Researcher: The target is the phenylacetic acid degradation protein PaaY: MPLFEFNGMRPRVDPSAYVDPSAVVIGDVTIGARCYIGPHASLRGDFGAIVVEEGSNVQDGCVLHVGIGETCRLGVNSHIGHGAIVHGATLEPDTMIGMNAVVMDGATIGATTIVAACAFVKAGYDVPRGVLLAGMPGRVVRRLSDAEIDAKANGTRIYQQLAADCLRTIRPIDG

The starting minibinder is: NSDPAIAHRALYLNELILEVYVQAEPDDEDAKEVLEDAYEELQQLLEKASEKVKELIREFMEAYERLMRER

Predicted starting complex, target first:
């Protein structure tokens, strides 16, 4: 069972969200409707709170953590790619954090923005909406096109469907 | 049961396409090859999928085509 109480705080998970049995969800964590939490994801709400708003995905191997007394918030339809780390940050709706990217404490990612794979978003960075941020250290490299924003939305919608499919069909195989 | 596997593979390809596309310069021939290979695999998956999963793959293929028109 991937859900753990810590210091009297229990994760709150919407019944329509999928949380993989190999994920670890500890303490003050809220997971909204139709979310997908992938294999080996770690959501640790011990020092502070983690909020994953509806429609979001936290893919395999991701780490969400947060500093003392702070909140790490993933806005509606956040899309967190394989192995990404979101530490104490705020994501506005419809954002994407690319695989293996790192988003540091106090950063704010504006709505619809894509953080490219392997990018580093420094602490406190107020990233505008609708842009591509890339690199180490991360920089805004351009505005996103409508086609790019739509392509991200399509992918996020499919993870919402994947969550429903996993709830219906995933089961362990007996030996 | 190939339908869930087909859907999962298609989802992976759709993500790969977007992530490669946003990072690559228009003249990056290696990125172009990755994008073209992913699209060709989507076409192959389309042939194998049930009608529900075909609709999904068509959406991904249309998204790819829209992206490539902007190059």
């Amino acid at each position: 069972m991937p859900l753990f109480e810590f210091n009297g705080m229990r994760p709150r998970v919407d019944p329509s969200a999928y949380v993989d049995p190999s994920a670890v969800v500890i303490g003050d964590v809220t997971i909204g409707a139709r979310c997908y939490i992938g294999p080996h994801a770690s959501l640790r709400g011990d020092f502070g709170a983690i909020v994953v708003e509806e429609g979001s995905n936290v893919q395999d191997g991701c780490v969400l953590h947060v500093g003392i007394g702070e909140t790490c918030r993933l806005g509606v339809n956040s899309h967190i790619g394989h192995g990404a780390i979101v530490h104490g940050a705020t994501l506005e709706p419809d954002t994407m954090i690319g695989m293996n990217a790192v988003v540091m404490d106090g950063a704010t990612i504006g709505a619809t923005t894509i953080v490219a794979a392997c990018a580093f978003v420094k602490a406190g960075y107020d990233v505008p909406r609708g842009v591509l941020l890339a690199g180490m250290p991360g920089r805004v490299v351009r505005r996103l096109s409508d086609a790019e924003i739509d392509a991200k939305a399509n992918g996020t919608r499919i993870y919402q469907q994947l969550a429903a499919d996993c709830l219906r069909t995933i089961r362990p195989i007996d030996g | 049961n190939s339908d869930p596997a087909i859907a999962h593979r298609a989802l992976y390809l759709n993500e790969l396409i977007l992530e490669v596309y946003v990072q690559a310069e228009p003249d990056d021939e290696d990125a172009k090859e990755v994008l073209e290979d992913a699209y060709e695999e989507l076409q192959q998956l389309l042939e194998k999928a049930s009608e529900k999963v075909k609709e999904l793959i068509r959406e991904f293929m249309e998204a790819y085509e829209r992206l490539m028109r902007e190059r």

Where does it sit?

Modeller: Binder helix 1 crosses target His79, Met96 and Ala116. Together with binder helix 3, it also lies against the target helix bearing Glu148 and Ile158. None of these binders has been made or tested, so structures and outcomes alike are predictions.

Researcher: The first step puts valine in place of binder Pro4, leucine for Ala7, arginine for His8 and lysine for Arg66. Pro4 and Ala7 lack steady contacts, His8 grazes target Leu162, and Arg66 pairs with target Asp150. Would this outcompete the starting design?

Modeller: Plausibly it would, and all four carry forward. Leu7 meets target Ile158 and Leu162, Arg8 hydrogen-bonds to target Tyr36, Val4 brushes the target helix, and Lys66 keeps the salt bridge. Added nonpolar contact may help, but no substitution can be credited individually.

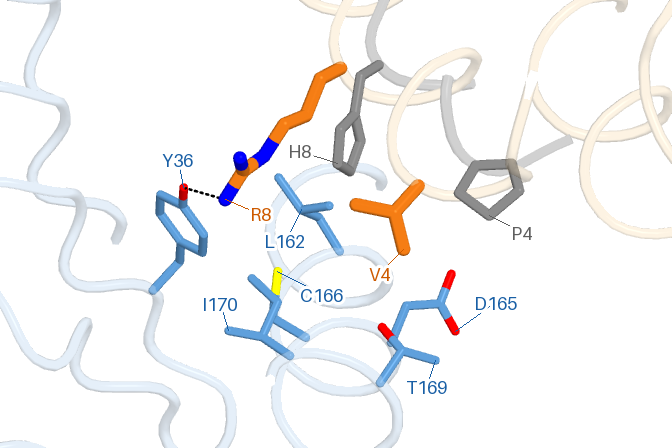
Arginine for His8 and valine for Pro4 near target Tyr36, Leu162 and Asp165, with old side chains gray, new ones orange and target residues blue. Here and below, any dashes link polar atoms that lie close in one sampled model; the discussion ignores those that don't recur across predictions.

Researcher: Binder Tyr21 rests against target Glu148. Does phenylalanine in its place improve binding?

Modeller: No, predicted binding is worse. The ring still meets Glu148, but binder Arg8 loses target Tyr36 and Leu162. The hydroxyl may suit this acidic neighbour, though that leaves the distant losses unexplained.

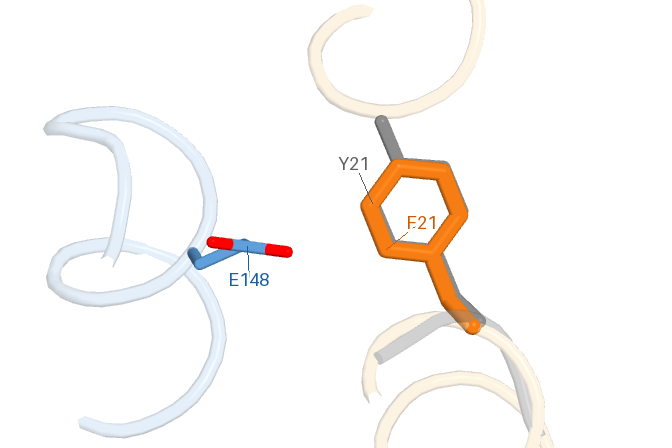
Phenylalanine for Tyr21, beside target Glu148.

Researcher: Binder Glu15 hydrogen-bonds to target Gln59 and His79. Is aspartate in its place neutral?

Modeller: No, it is predicted to be beneficial, and it stays. Asp15 keeps both bonds and nestles against His79, while binder Tyr12 reaches target Met99. The shorter acid probably lets the helix sit closer.

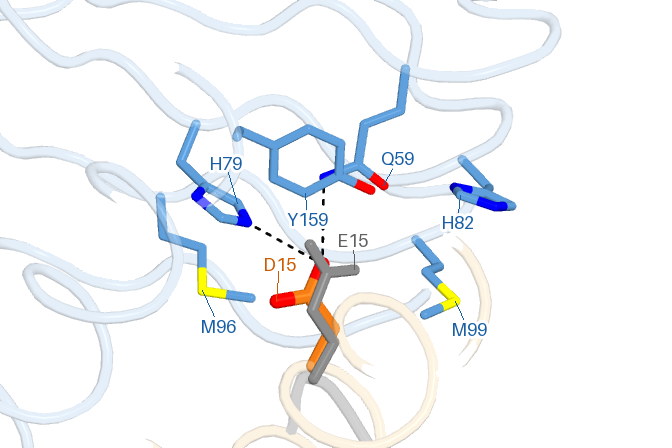
Aspartate for Glu15, near target Gln59, His79 and Met99.

Researcher: Binder Asn1 has no lasting contact, and Leu7 touches target Leu162. Will phenylalanine in place of Asn1, with alanine for Leu7, engage the target more strongly?

Modeller: No, far less strongly in the prediction, which cannot place the binder reliably. Losing leucine's nonpolar bulk is a likely cause, but the substitutions are not separated.

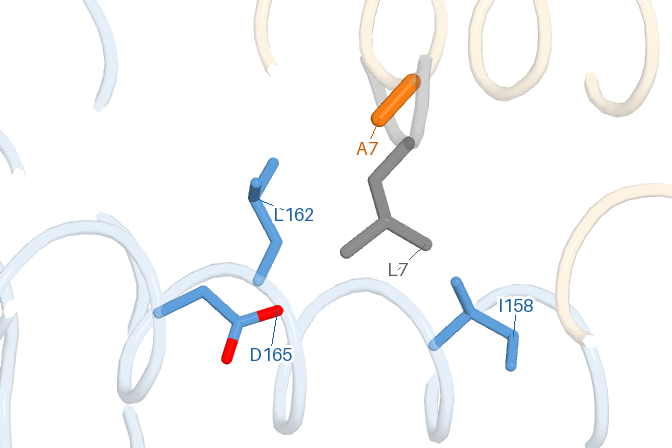
Alanine for Leu7, near target Ile158, Leu162 and Asp165.

Researcher: Take histidine in place of binder Tyr21, beside target Glu148, and tyrosine for Phe60, against target Ile158. Would that outcompete the best design so far?

Modeller: No, it is expected to lose heavily. His21 hydrogen-bonds to Glu148 and Tyr60 still meets Ile158, while binder Tyr12 loses target Met99. These contacts hardly explain so large a drop.

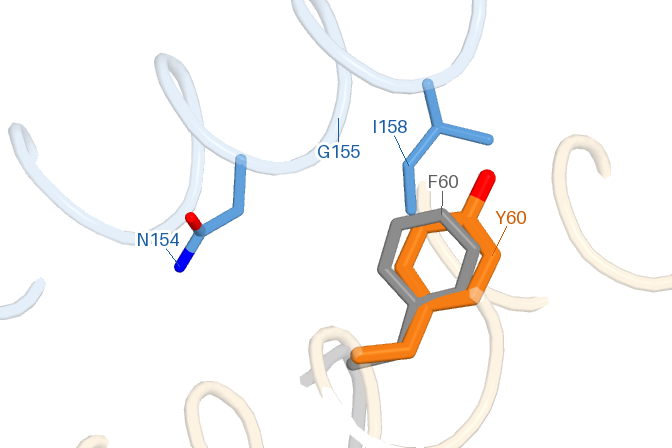
Tyrosine for Phe60, near target Asn154, Gly155 and Ile158.

Researcher: Now the binder gets tryptophan in place of Asn14, threonine for Asp15, asparagine for Tyr21 and leucine for Phe60. On the target, Asn14 skims Ala151 and Gly155, Asp15 bonds to Gln59 and His79, Tyr21 meets Glu148, and Phe60 meets Ile158. Does binding improve?

Modeller: No, computed binding falls. Trp14 spreads across target His79, Met96 and Lys152, Asn21 bonds to Glu148, and Leu60 retains Ile158. Thr15, however, loses aspartate's hydrogen bonds. That may outweigh the gains, though any of the four could contribute.

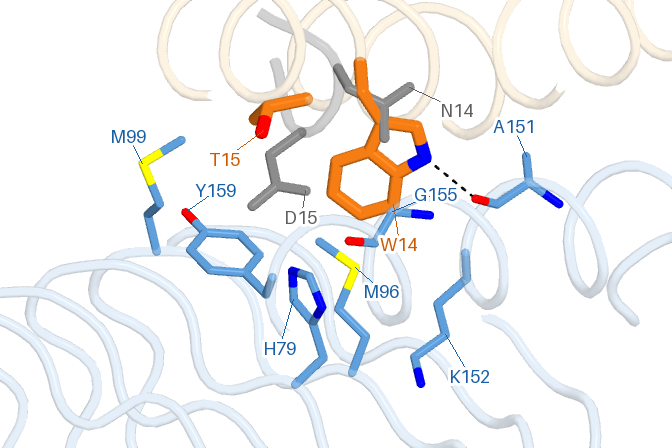
Tryptophan for Asn14 and threonine for Asp15, near target His79, Met96, Met99 and Lys152.

Researcher: Binder Leu7 touches target Leu162, while Glu19 touches target Met96 and bonds to the Met99 backbone. Is isoleucine in place of Leu7, with lysine for Glu19, neutral?

Modeller: No, it is predicted to be very detrimental, leaving the binder's position uncertain. Either the altered branching or a positive charge among the target's methionines could be responsible.

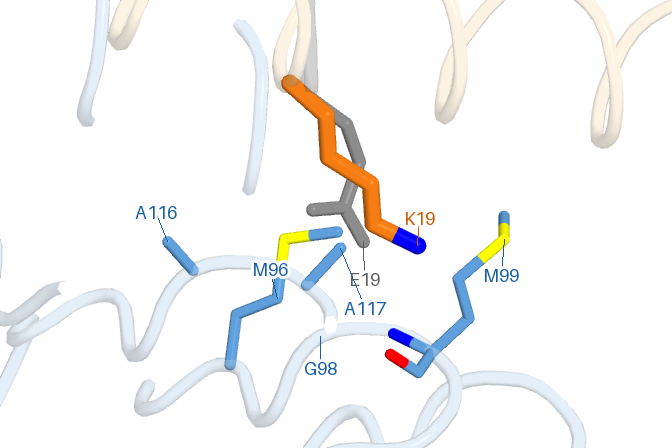
Lysine for Glu19, near target Met96, Met99 and Ala116.

Researcher: Binder Leu11 contacts target Ile158, Tyr159 and Leu162, and Gln23 contacts target Ala116. Will phenylalanine in place of Leu11, with valine for Gln23, strengthen engagement?

Modeller: No, modelled engagement weakens. Phe11 retains only Tyr159, and Val23 scarcely reaches Ala116. The ring may fit poorly, valine may be too short, or both.

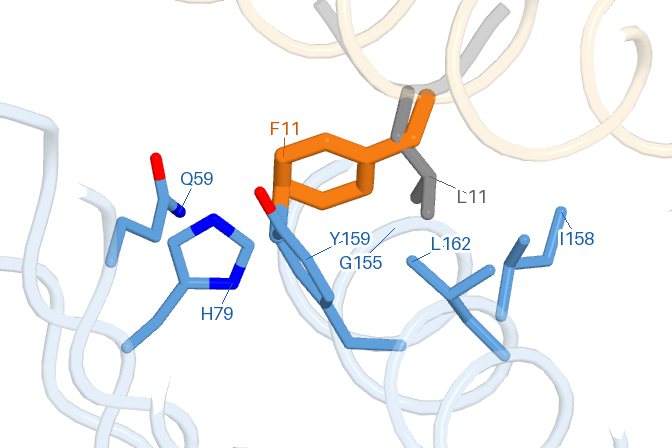
Phenylalanine for Leu11, near target Ile158, Tyr159 and Leu162.

Researcher: Binder Val22 sits against target Leu132 and Glu148, its backbone bonded to target Arg142. Would tyrosine in its place outcompete the best design so far?

Modeller: No, it would plausibly lose by a wide margin. No dependable bound arrangement emerges, suggesting the space is too tight for a large ring.

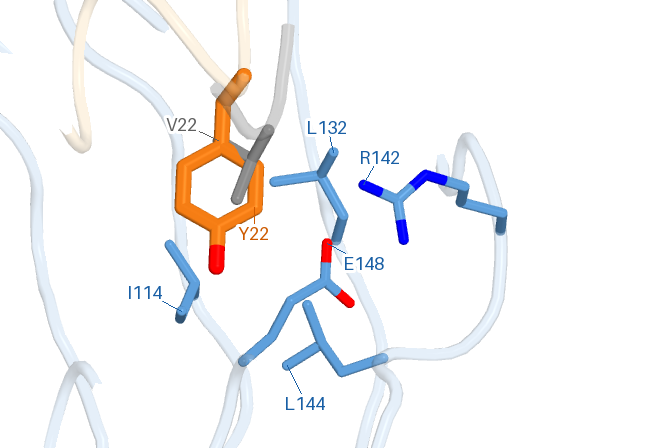
Tyrosine for Val22, near target Ile114, Leu132, Arg142 and Glu148.

Researcher: Binder Phe60 leans on target Ile158. Does tyrosine in its place, this time alone, improve binding?

Modeller: No, predicted binding is worse. Tyr60 only grazes Ile158, and binder Arg8 and Tyr12 lose contacts. The hydroxyl may disturb the fit. The earlier pairing fared worse still, so His21 probably carried its own cost.

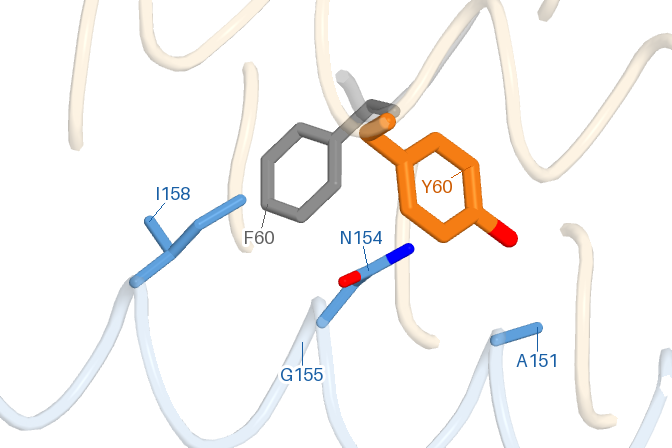
Tyrosine for Phe60, near target Ala151, Asn154 and Ile158.

Researcher: Binder Glu19 touches target Met96 and bonds to the Met99 backbone. Is isoleucine in its place neutral?

Modeller: No, the prediction improves, and Ile19 is kept. It gives up the bond but retains Met96. Binder Asp15 gains Met96, Val22 gains target Ile114, and Gln23 bonds to the backbone of target Ala117. This greasy patch probably prefers an uncharged side chain.

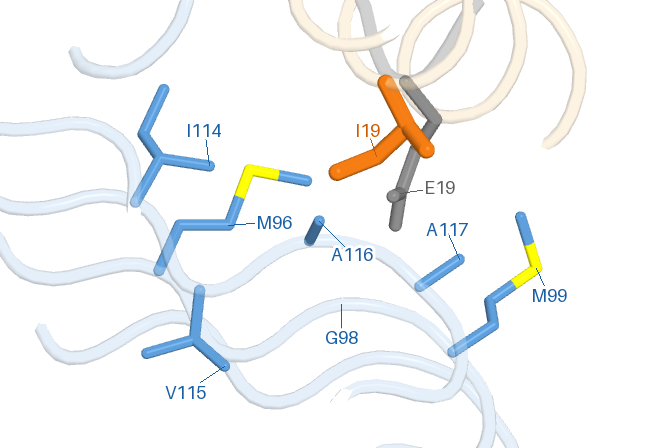
Isoleucine for Glu19, near target Met96, Met99, Ile114 and Ala117.

Researcher: Binder Ala63 has no persistent target contact. Will serine in its place engage more strongly?

Modeller: No, about as strongly in the model, so alanine stays. Ser63 just brushes target Ala151 and Asn154, apparently too lightly to matter.

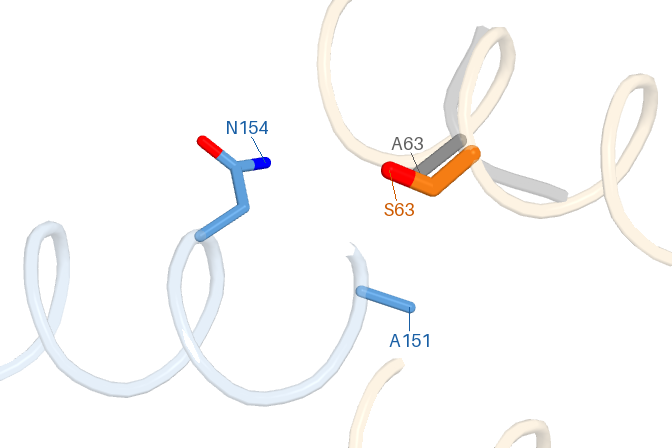
Serine for Ala63, near target Ala151 and Asn154.

Researcher: Binder Asn14 skims target Gly155. Would glutamine in its place outcompete the best design so far?

Modeller: No, it is expected to lose badly. Gln14 bonds to the Gly155 backbone, but binder Leu56 and Phe60 lose target Ile158, and Val4 loses target Asp165. The longer side chain may push the helices away.

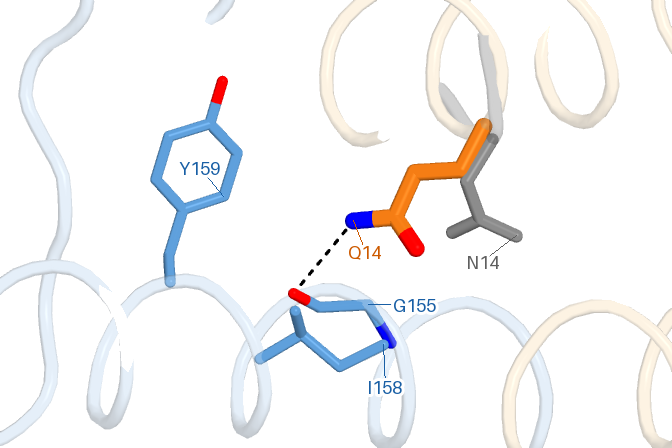
Glutamine for Asn14, near target Gly155, Ile158 and Tyr159.

Researcher: Binder Ile19 touches target Met96, while Ala63 lacks a steady partner. Does glutamate in place of Ile19, with serine for Ala63, improve binding?

Modeller: No, predicted binding drops. Ser63 bonds to target Asn154 and Glu19 still meets Met96, but the neighbouring contacts that came with isoleucine vanish. Since serine alone was neutral, glutamate is the likely cause.

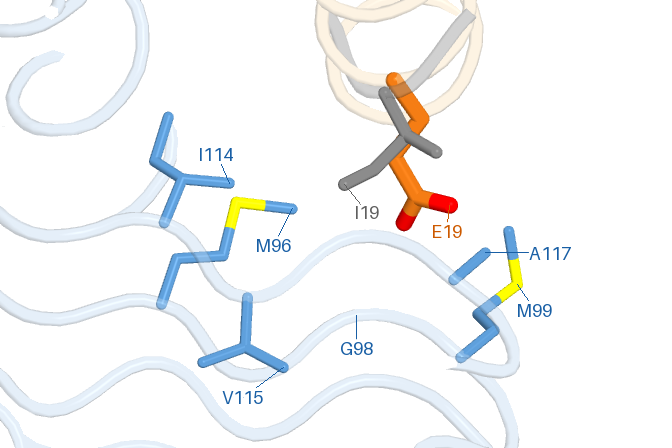
Glutamate for Ile19, near target Met96, Met99, Ile114 and Ala117.

Researcher: Binder Lys52 pairs with target Asp165, close to positively charged target Arg168, and Leu56 touches target Ile158. Is arginine in place of Lys52, with alanine for Leu56, neutral?

Modeller: No, it is computed to be beneficial, and both stay. Arg52 and Ala56 keep the same neighbours, while binder Leu7 gains target Ile158 and Gln161. The smaller residue may allow closer seating, though arginine's share is unknown.

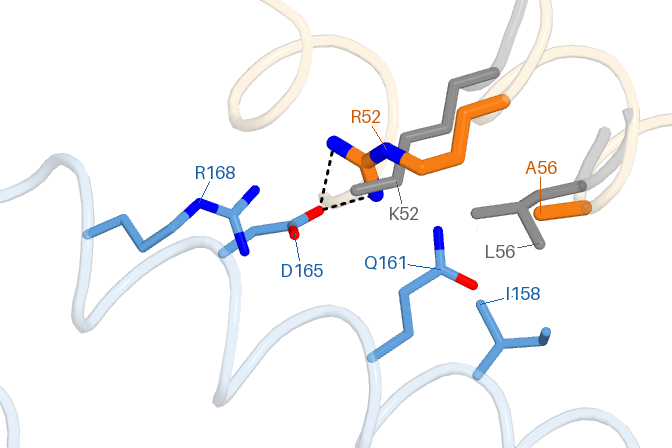
Arginine for Lys52 and alanine for Leu56, near target Ile158, Gln161, Asp165 and Arg168.

Researcher: Which design comes out best overall?

Modeller: That last one, predicted to bind far better than the start, with a confidently modelled interface. It carries Val4, Leu7, Arg8, Asp15, Ile19, Arg52, Ala56 and Lys66: NSDVAILRRALYLNDLILIVYVQAEPDDEDAKEVLEDAYEELQQLLEKASERVKEAIREFMEAYEKLMRER

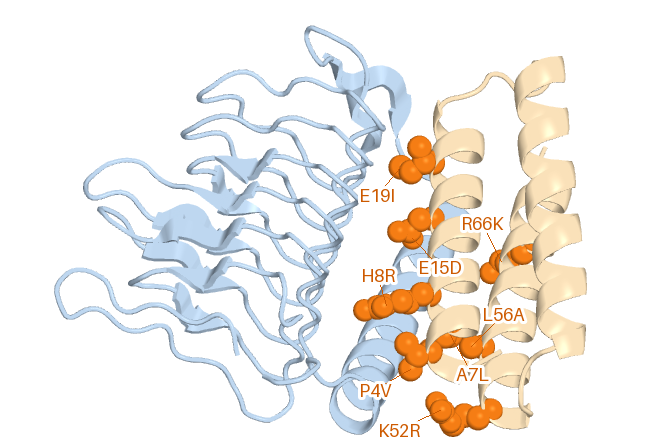
The final complex, with the target pale blue, the binder pale orange and side chains differing from the start as orange spheres.

Researcher: What does this target want from a binder?

Modeller: The predictions favor nonpolar side chains of modest size along helix 1: Leu7 and Leu11 against target Ile158 and Leu162, Ile19 on target Met96, and Val22 by target Ile114 and Leu132. They favor a short acid at binder position 15 for target Gln59 and His79, Tyr21 beside target Glu148, and Phe60 on target Ile158.

Binder Arg8, Arg52, Glu59 and Lys66 form salt bridges with target Asp20, Asp165, Arg157 and Asp150, respectively, though their separate value is untested.

On the binder, the predictions discourage charge at position 19, a large ring at 22, lengthening Asn14 and adding a hydroxyl to Phe60. A new hydrogen bond is not enough in itself, since several designs gain one and still fare worse.